# Tuning a minibinder against a Bacillota STAS/SEC14 domain protein

A methionine, long, flexible and nonpolar, lies between a valine and a leucine along one helix of the target, a STAS/SEC14 domain-containing protein from Bacillota. The binding site also takes in a threonine-rich loop and some aspartates, and a helical minibinder of 65 residues is modelled across it.

Target sequence: MIIKDSKGSYELKVDAARGIVYETFNGFLNMESMHNDYVNKVFPLIKGKKWTKCSDLRNYKTTTLNDGDTHLEWCTKNGMVPGAIIVASAIVKMQMNRLGKTSNSDPVAFDNLEEADAWLKSQGF

Starting binder sequence: MSDEEIVKIYKELFEQDPFAAQFILAVSVRKFKEKRKLYLKIAELHKDVEGGEEFVKSLREKIKR

Here is the predicted structure of the unmutated complex.
Amino acid sequence: MIIKDSKGSYELKVDAARGIVYETFNGFLNMESMHNDYVNKVFPLIKGKKWTKCSDLRNYKTTTLNDGDTHLEWCTKNGMVPGAIIVASAIVKMQMNRLGKTSNSDPVAFDNLEEADAWLKSQGF
Amino acid sequence: MSDEEIVKIYKELFEQDPFAAQFILAVSVRKFKEKRKLYLKIAELHKDVEGGEEFVKSLREKIKR
Repeated sequence: MIIKDSKGSYELKVDAARGIVYETFNGFLNMESMHNDYVNKVFPLIKGKKWTKCSDLRNYKTTTLNDGDTHLEWCTKNGMVPGAIIVASAIVKMQMNRLGKTSNSDPVAFDNLEEADAWLKSQGF
Repeated sequence: MSDEEIVKIYKELFEQDPFAAQFILAVSVRKFKEKRKLYLKIAELHKDVEGGEEFVKSLREKIKR
């Protein structure tokens, strides 16, 4: 299933069989709208499963966290585990992964979808 | 990893992609309550990037909760 923001700030592609939500962000994310789509459209497809996100941040420009913490708390409470993020540069990828190694619970960074998806498969998705 | 190493990593992240840096910093604040003062300091050090002042305000409100 593909869910698109009416203003183009996000696209959610739900792979219910694998338990992956592919997020593509473009510009300034409307978090309230996205959270509503998660509650009303995404969750019915993944309810009762362990699931994860694959988030493409290459065009992301959101600068505030209004309701973002609420969204992430809801996701974690409802079965989400840390997943993958896609970033535009190898330097960003490497530095984010350095931070992630110290925590073991951060998303893993990649600079392309193919490697992110292969890694998610290796993690059981 | 020392606090100084964390600050250096975030300096490079903010130089390369401030929005991605803000995203990961917010995730870290949520997960590591014991380092919230450090993470707020990092956000304040980079408040002059695009959207940085709004990000600092948002992070301060999140920490109050």

All structures and outcomes here come from computation, not from measurement. Each mutant is built on and compared with the baseline, meaning the best design so far. Mutations are always in the binder.

## Along the target's threonine-rich loop

The first mutant combines F19->H and S58->K. Binder F19, in helix 2, rests against target Y60 and K61, while S58, in helix 4, only grazes target T64, L65 and N66. The pair is predicted to be neutral and is not kept. H19 retains the old neighbors and adds a hydrogen bond to the backbone of target T62, and K58 stays peripheral. One flat ring may be able to replace another at position 19.

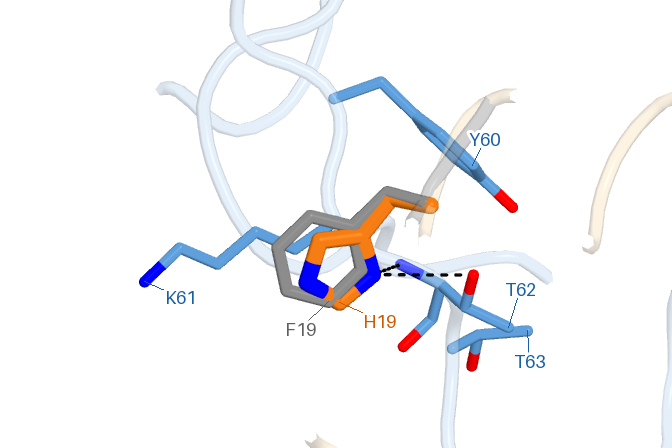
F19->H beside target Y60, K61, T62 and T63, with the old side chain in gray, the new one in orange and target residues in blue. Each close-up shows one of several predicted models, with close polar atoms joined by dashes; the text goes by what most predictions agree on, which may be fewer bonds.

K62->Y replaces a helix 4 lysine that forms a salt bridge with target D69. Predicted binding is about the same, so the baseline stands. The tyrosine lies against target L65 and D69, and this packing may just offset the lost charge pair.

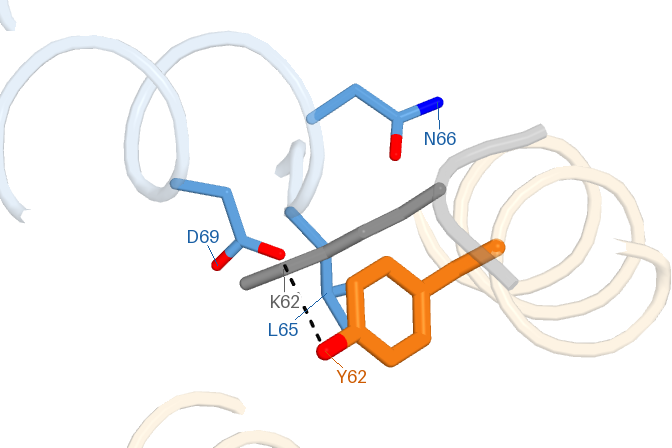
K62->Y with target L65, N66 and D69.

F23->Y adds a hydroxyl to a helix 2 ring that touches target L57, Y60 and I85. The mutant comes out level in the prediction and is set aside. Y23 meets the same residues, which suggests that the hydroxyl is tolerated but adds little.

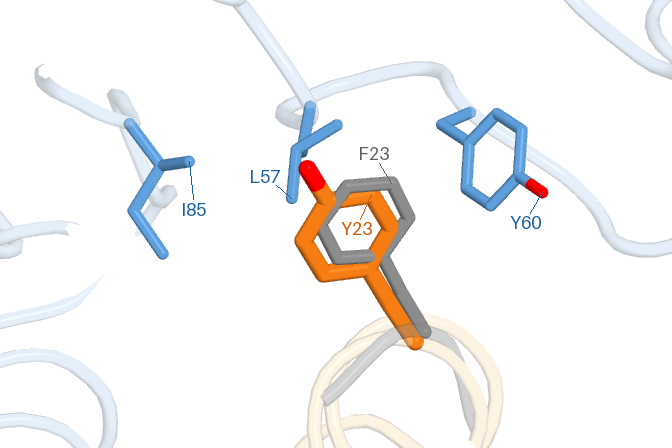
F23->Y among target L57, Y60 and I85.

F19->V swaps the ring beside target Y60 and K61 for a short, branched side chain. The predicted effect is negative. The model cannot place this mutant reliably, so there are no contacts to explain the result.

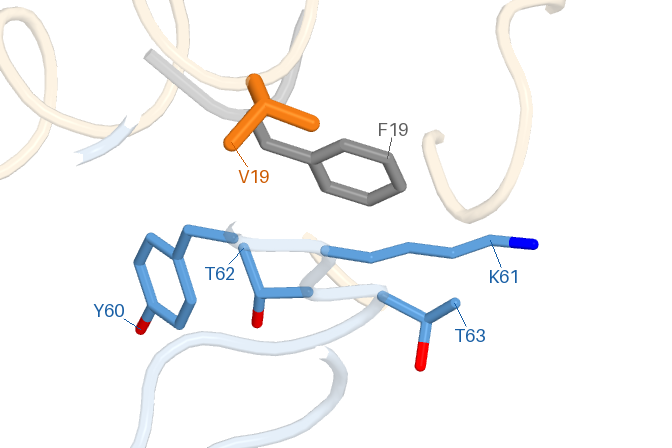
F19->V near target Y60, K61, T62 and T63.

F19->L offers the same target residues a larger aliphatic group. This mutant is expected to be a weaker binder, and its placement is also uncertain. Together with valine, it suggests that hydrophobicity alone cannot replace the ring.

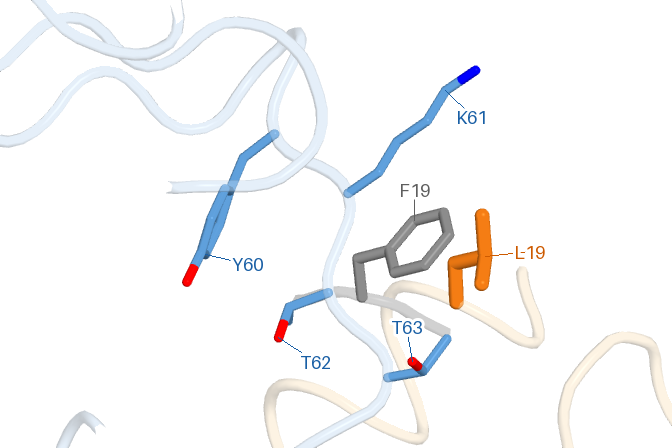
F19->L beside the target loop from Y60 to T63.

## Around the target's methionine-bearing helix

Q16->I changes a helix 1 glutamine that leans on target I91 and V92. Predicted binding hardly changes, and glutamine stays. Isoleucine reaches the same partners, so a more hydrophobic side chain apparently gains little here.

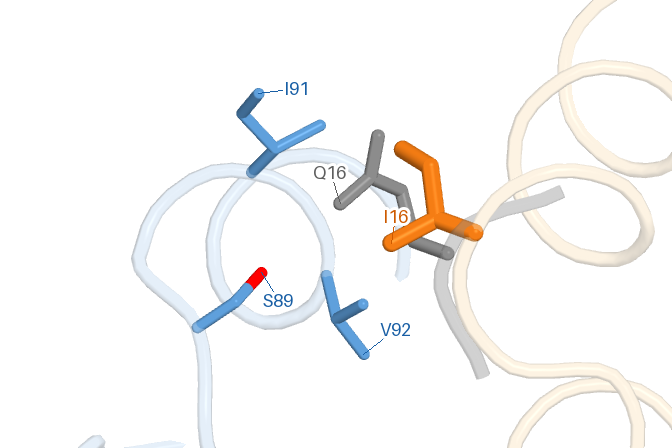
Q16->I with target S89, I91 and V92.

A20->I and I24->A together move bulk one turn along helix 2. In the baseline, A20 scarcely reaches target V92 and M96, while I24 touches M96. The mutant comes out far ahead in the prediction, and both mutations enter the baseline. I20 now contacts target L57, V92 and M96, A24 still meets M96, and binder F23 reaches it too. Isoleucine probably fills a nonpolar gap while alanine may let the helix settle, but neither mutation is tested alone.

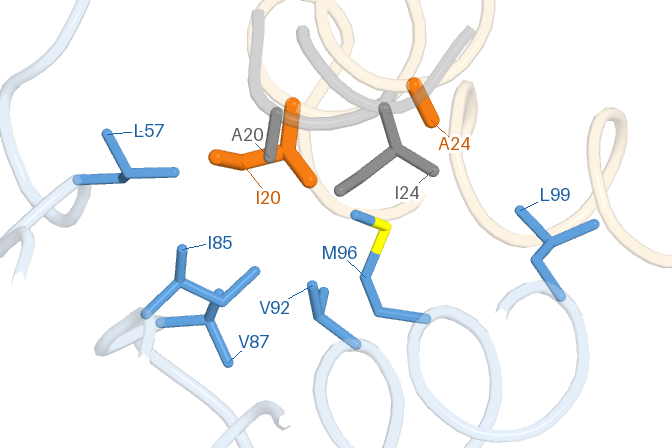
A20->I and I24->A with target L57, I85, V87, V92, M96 and L99.

## Helix 1 and the contacts around target D69

The next mutant carries E12->N and R30->T. Binder E12 touches target I91 and hydrogen-bonds to Q95, while R30, in helix 2, forms a salt bridge with target D69 and lies against L72. Predicted binding is weaker. N12 keeps only a contact with Q95, without the hydrogen bond, and T30 hardly reaches D69. Both replacements seem too short for the old polar interactions, and either could account for the loss.

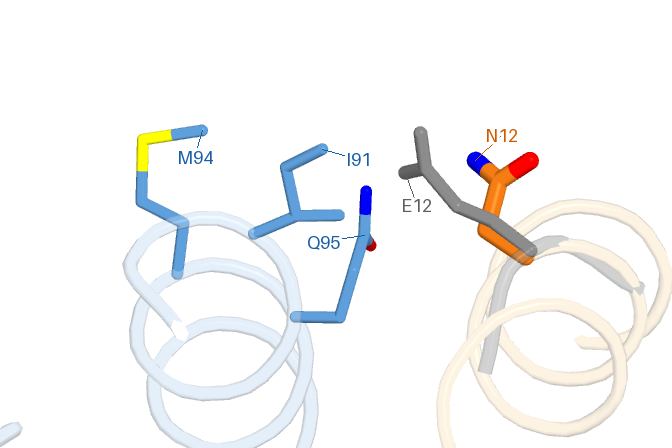
E12->N beside target I91, M94 and Q95.

M1->V alters the binder's first residue, which touches target T102, and L13->F enlarges a helix 1 residue seated against target V92, Q95 and M96. Their joint predicted effect is strongly negative. V1 makes no lasting contact. F13 extends to target L99, but binder E12 and Q16 lose packing on the same target helix. The ring may push its neighbors away, although its effect cannot be separated from that of V1.

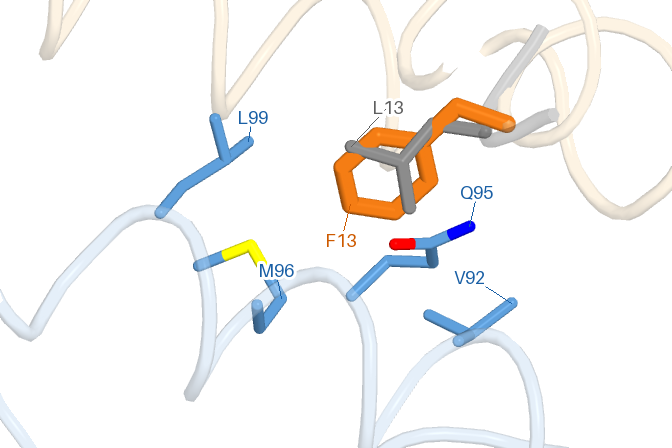
L13->F with target V92, Q95, M96 and L99.

K62->Y is now made on the baseline containing I20 and A24, where the lysine touches target L65 and pairs with D69. Here it is predicted to be beneficial, and it is carried forward. Y62 lies against both residues and hydrogen-bonds to D69. Further hydrogen bonds link binder Q22 and R30 to the backbone of target T62 and L65, respectively, and binder E54 to target T63. None of these bonds appears as a gain in the earlier, neutral version, so the value of tyrosine may depend on how the rest of the binder sits.

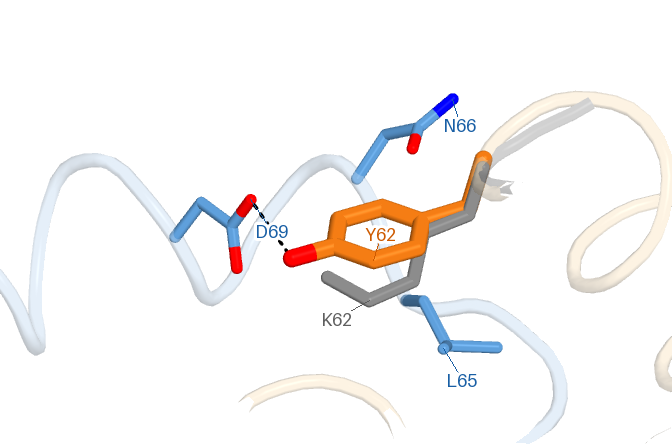
K62->Y next to target L65, N66 and D69.

I9->W and Q16->G both lie in helix 1, where I9 contacts target Q95, R98 and L99, and Q16 contacts target I91 and V92. The mutant is expected to be a much weaker binder. W9 keeps its partners and bonds to the backbone of Q95, but G16 is left almost out of contact. The salt bridge from binder E5 to target R98 disappears, as does packing by binder M1 and Y10. Tryptophan may crowd the interface, and flexible glycine may loosen the helix.

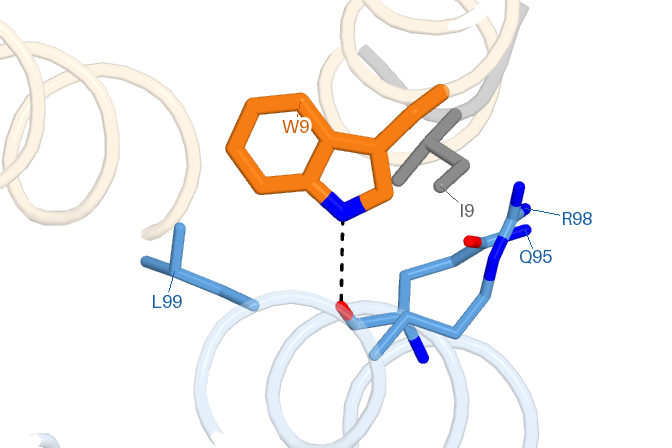
I9->W with target Q95, R98 and L99.

L13->V shortens the leucine that meets target V92, Q95 and M96. It comes out behind in the prediction. Valine touches only Q95, and binder E12 loses contact with target I91. Leucine seems to have the length to reach the nonpolar patch without the bulk of phenylalanine.

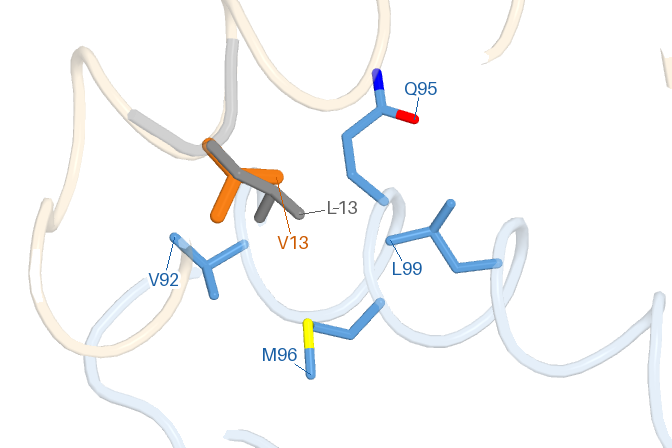
L13->V facing target V92, Q95, M96 and L99.

## The face of helix 2

Q22->H replaces a glutamine that hydrogen-bonds to the backbone of target T62. Predicted binding is stronger, and H22 joins the baseline. The histidine merely brushes T62, so its own contacts do not explain the gain. The effect may be indirect: binder F19 shifts from target F28 and T62 to T63, while binder I20 and K31 pick up packing against target V92 and S103, respectively.

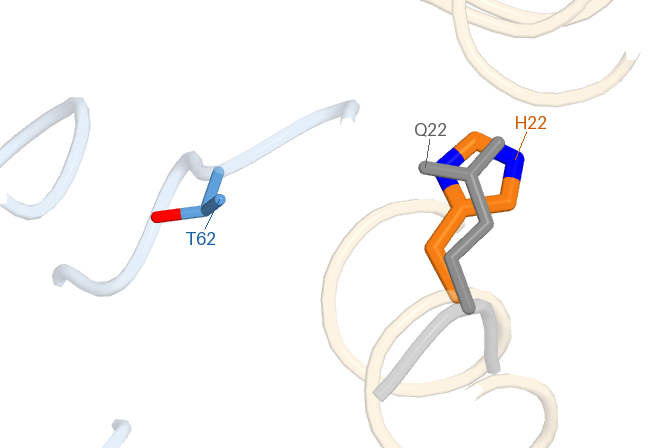
Q22->H beside target T62.

R30->E reverses the charge of a residue that pairs with target D69, touches G68 and bonds to the backbone of L65. The mutation is predicted to be deleterious. Those interactions vanish, and the glutamate sits near the negatively charged target E73. This acidic patch likely prefers a long, positive side chain, which also fits the earlier threonine mutant.

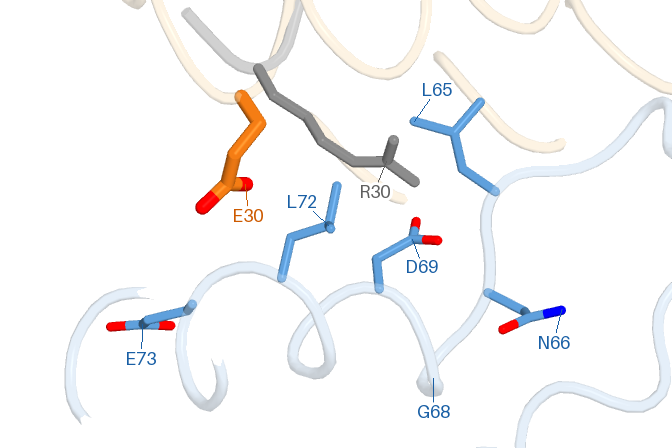
R30->E with target L65, G68, D69, L72 and E73.

F19->R puts a long, charged side chain in place of the ring, which now rests on target K61 and T63. The mutant falls far behind in the prediction. R19 bonds to the backbone of target R58 and still touches K61, but it leaves T63, and the backbone hydrogen bond between binder F55 and T63 is lost. A positive charge beside the target's lysine may unsettle the fit along this loop.

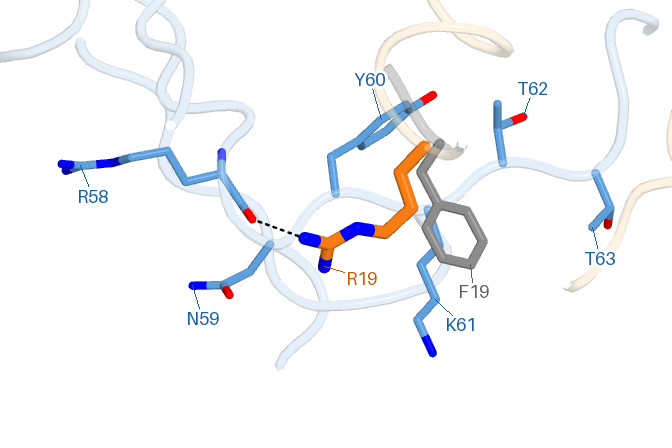
F19->R along the target stretch from R58 to T63.

F23->M gives a flexible side chain to the position contacting target L57, Y60 and M96. The predicted effect is neutral, and phenylalanine stays. M23 holds L57 and Y60 but not M96, while binder F19 and H22 gain contacts with target T62. Given the tyrosine result, this position seems to accept various large, mostly nonpolar side chains.

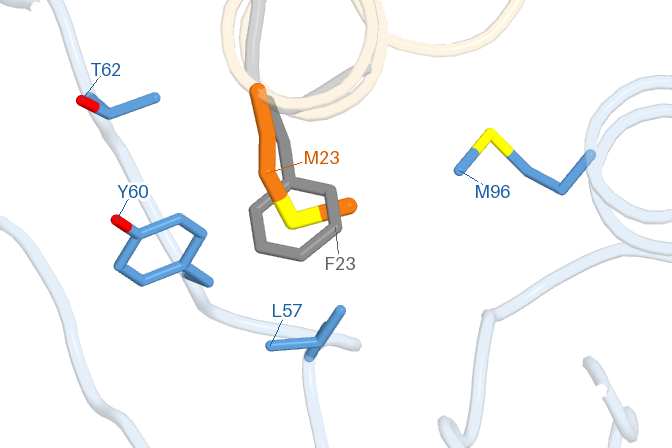
F23->M among target L57, Y60, T62 and M96.

A26->Y places a large ring where a methyl group meets target L65. Predicted binding is far weaker. The tyrosine adds contacts with target G68, D69 and L72, including a hydrogen bond to the G68 backbone, but binder R30 loses its hold on L65 and G68. The ring probably takes space that the arginine needs, so the added contacts come at the expense of existing ones.

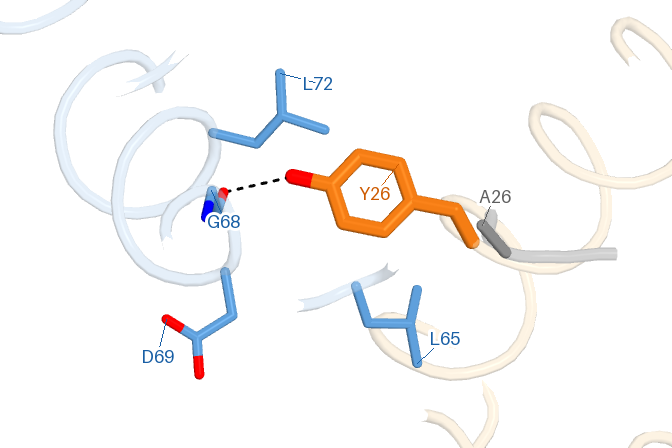
A26->Y with target L65, G68, D69 and L72.

F19->E is paired with E54->K. Binder F19 touches target K61 and T63, while E54, in helix 4, hydrogen-bonds to T63 and lies against target T64. The predicted effect is negative. E19 keeps K61 and bonds to the backbone of target T62, and K54 touches T63 without a hydrogen bond. The missing ring, the missing bond or both may be responsible.

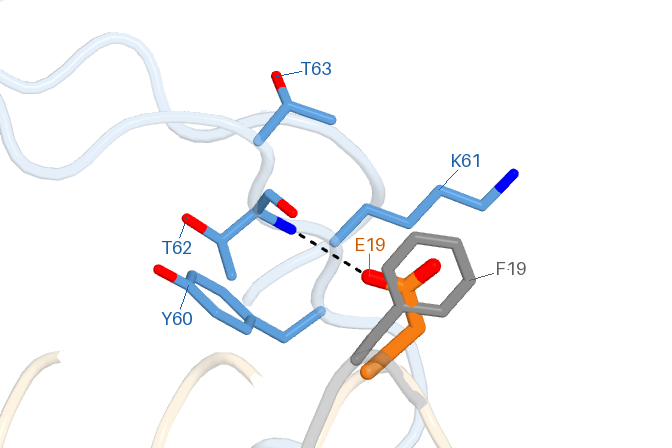
F19->E near target Y60, K61, T62 and T63.

I9->V and F19->T trim the isoleucine against target Q95, R98 and L99 and the ring against target K61 and T63. This mutant is expected to be a weaker binder. V9 no longer reaches R98, and T19 trades T63 for target Y60. A new salt bridge from binder E50 to target K61 apparently does not compensate. The result fits a preference for a ring at position 19, though the valine may contribute.

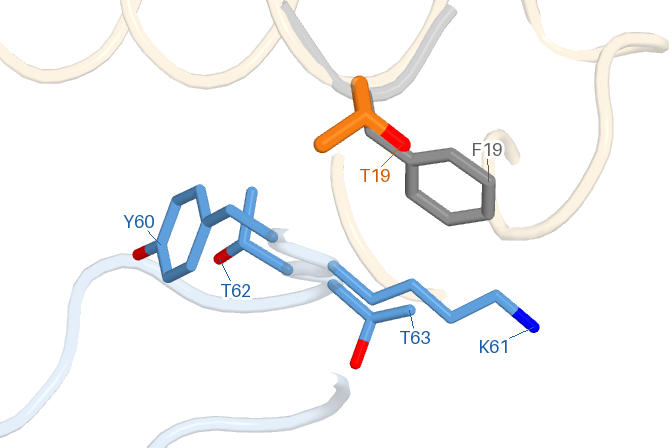
F19->T with target Y60, K61, T62 and T63.

## The interface as a whole

The best design carries A20->I, Q22->H, I24->A and K62->Y. Its predicted binding is far stronger than that of the start, and its interface is modelled with confidence.

Final binder sequence: MSDEEIVKIYKELFEQDPFIAHFALAVSVRKFKEKRKLYLKIAELHKDVEGGEEFVKSLREYIKR

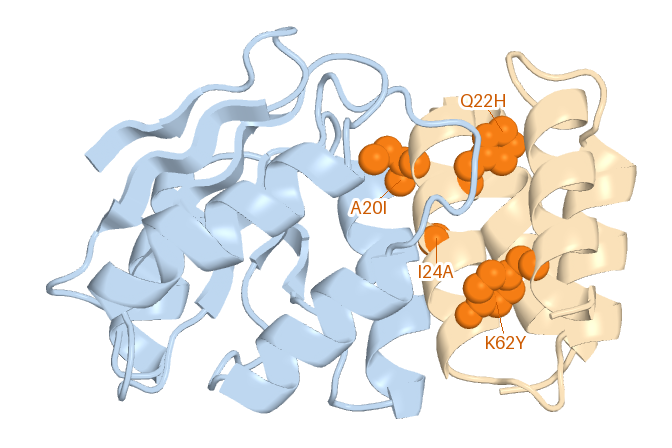
The final complex, with the target in pale blue, the binder in pale orange and the side chains that differ from the start as orange spheres.

The predictions favor a closely fitted nonpolar center over target L57, V92 and M96. On the binder, that means isoleucine at 20 together with alanine at 24, leucine at 13, and a large, mostly nonpolar side chain at 23. Binder I9 and E12 extend the interface around target Q95, though both are varied only alongside other mutations.

Along the target's loop, the predictions favor a flat ring at binder position 19 and, for less clear reasons, histidine at 22. Around target L65 and D69, they favor a binder with arginine at 30, a small residue at 26 and, once I20 and A24 are present, tyrosine at 62.

They disfavor non-aromatic residues at 19, a shortened side chain at 13, a negative charge at 30 and a bulky ring at 26. Large aromatics at 9 and 13 are also suspect, since the mutants carrying them gain local contacts while losing those of their neighbors.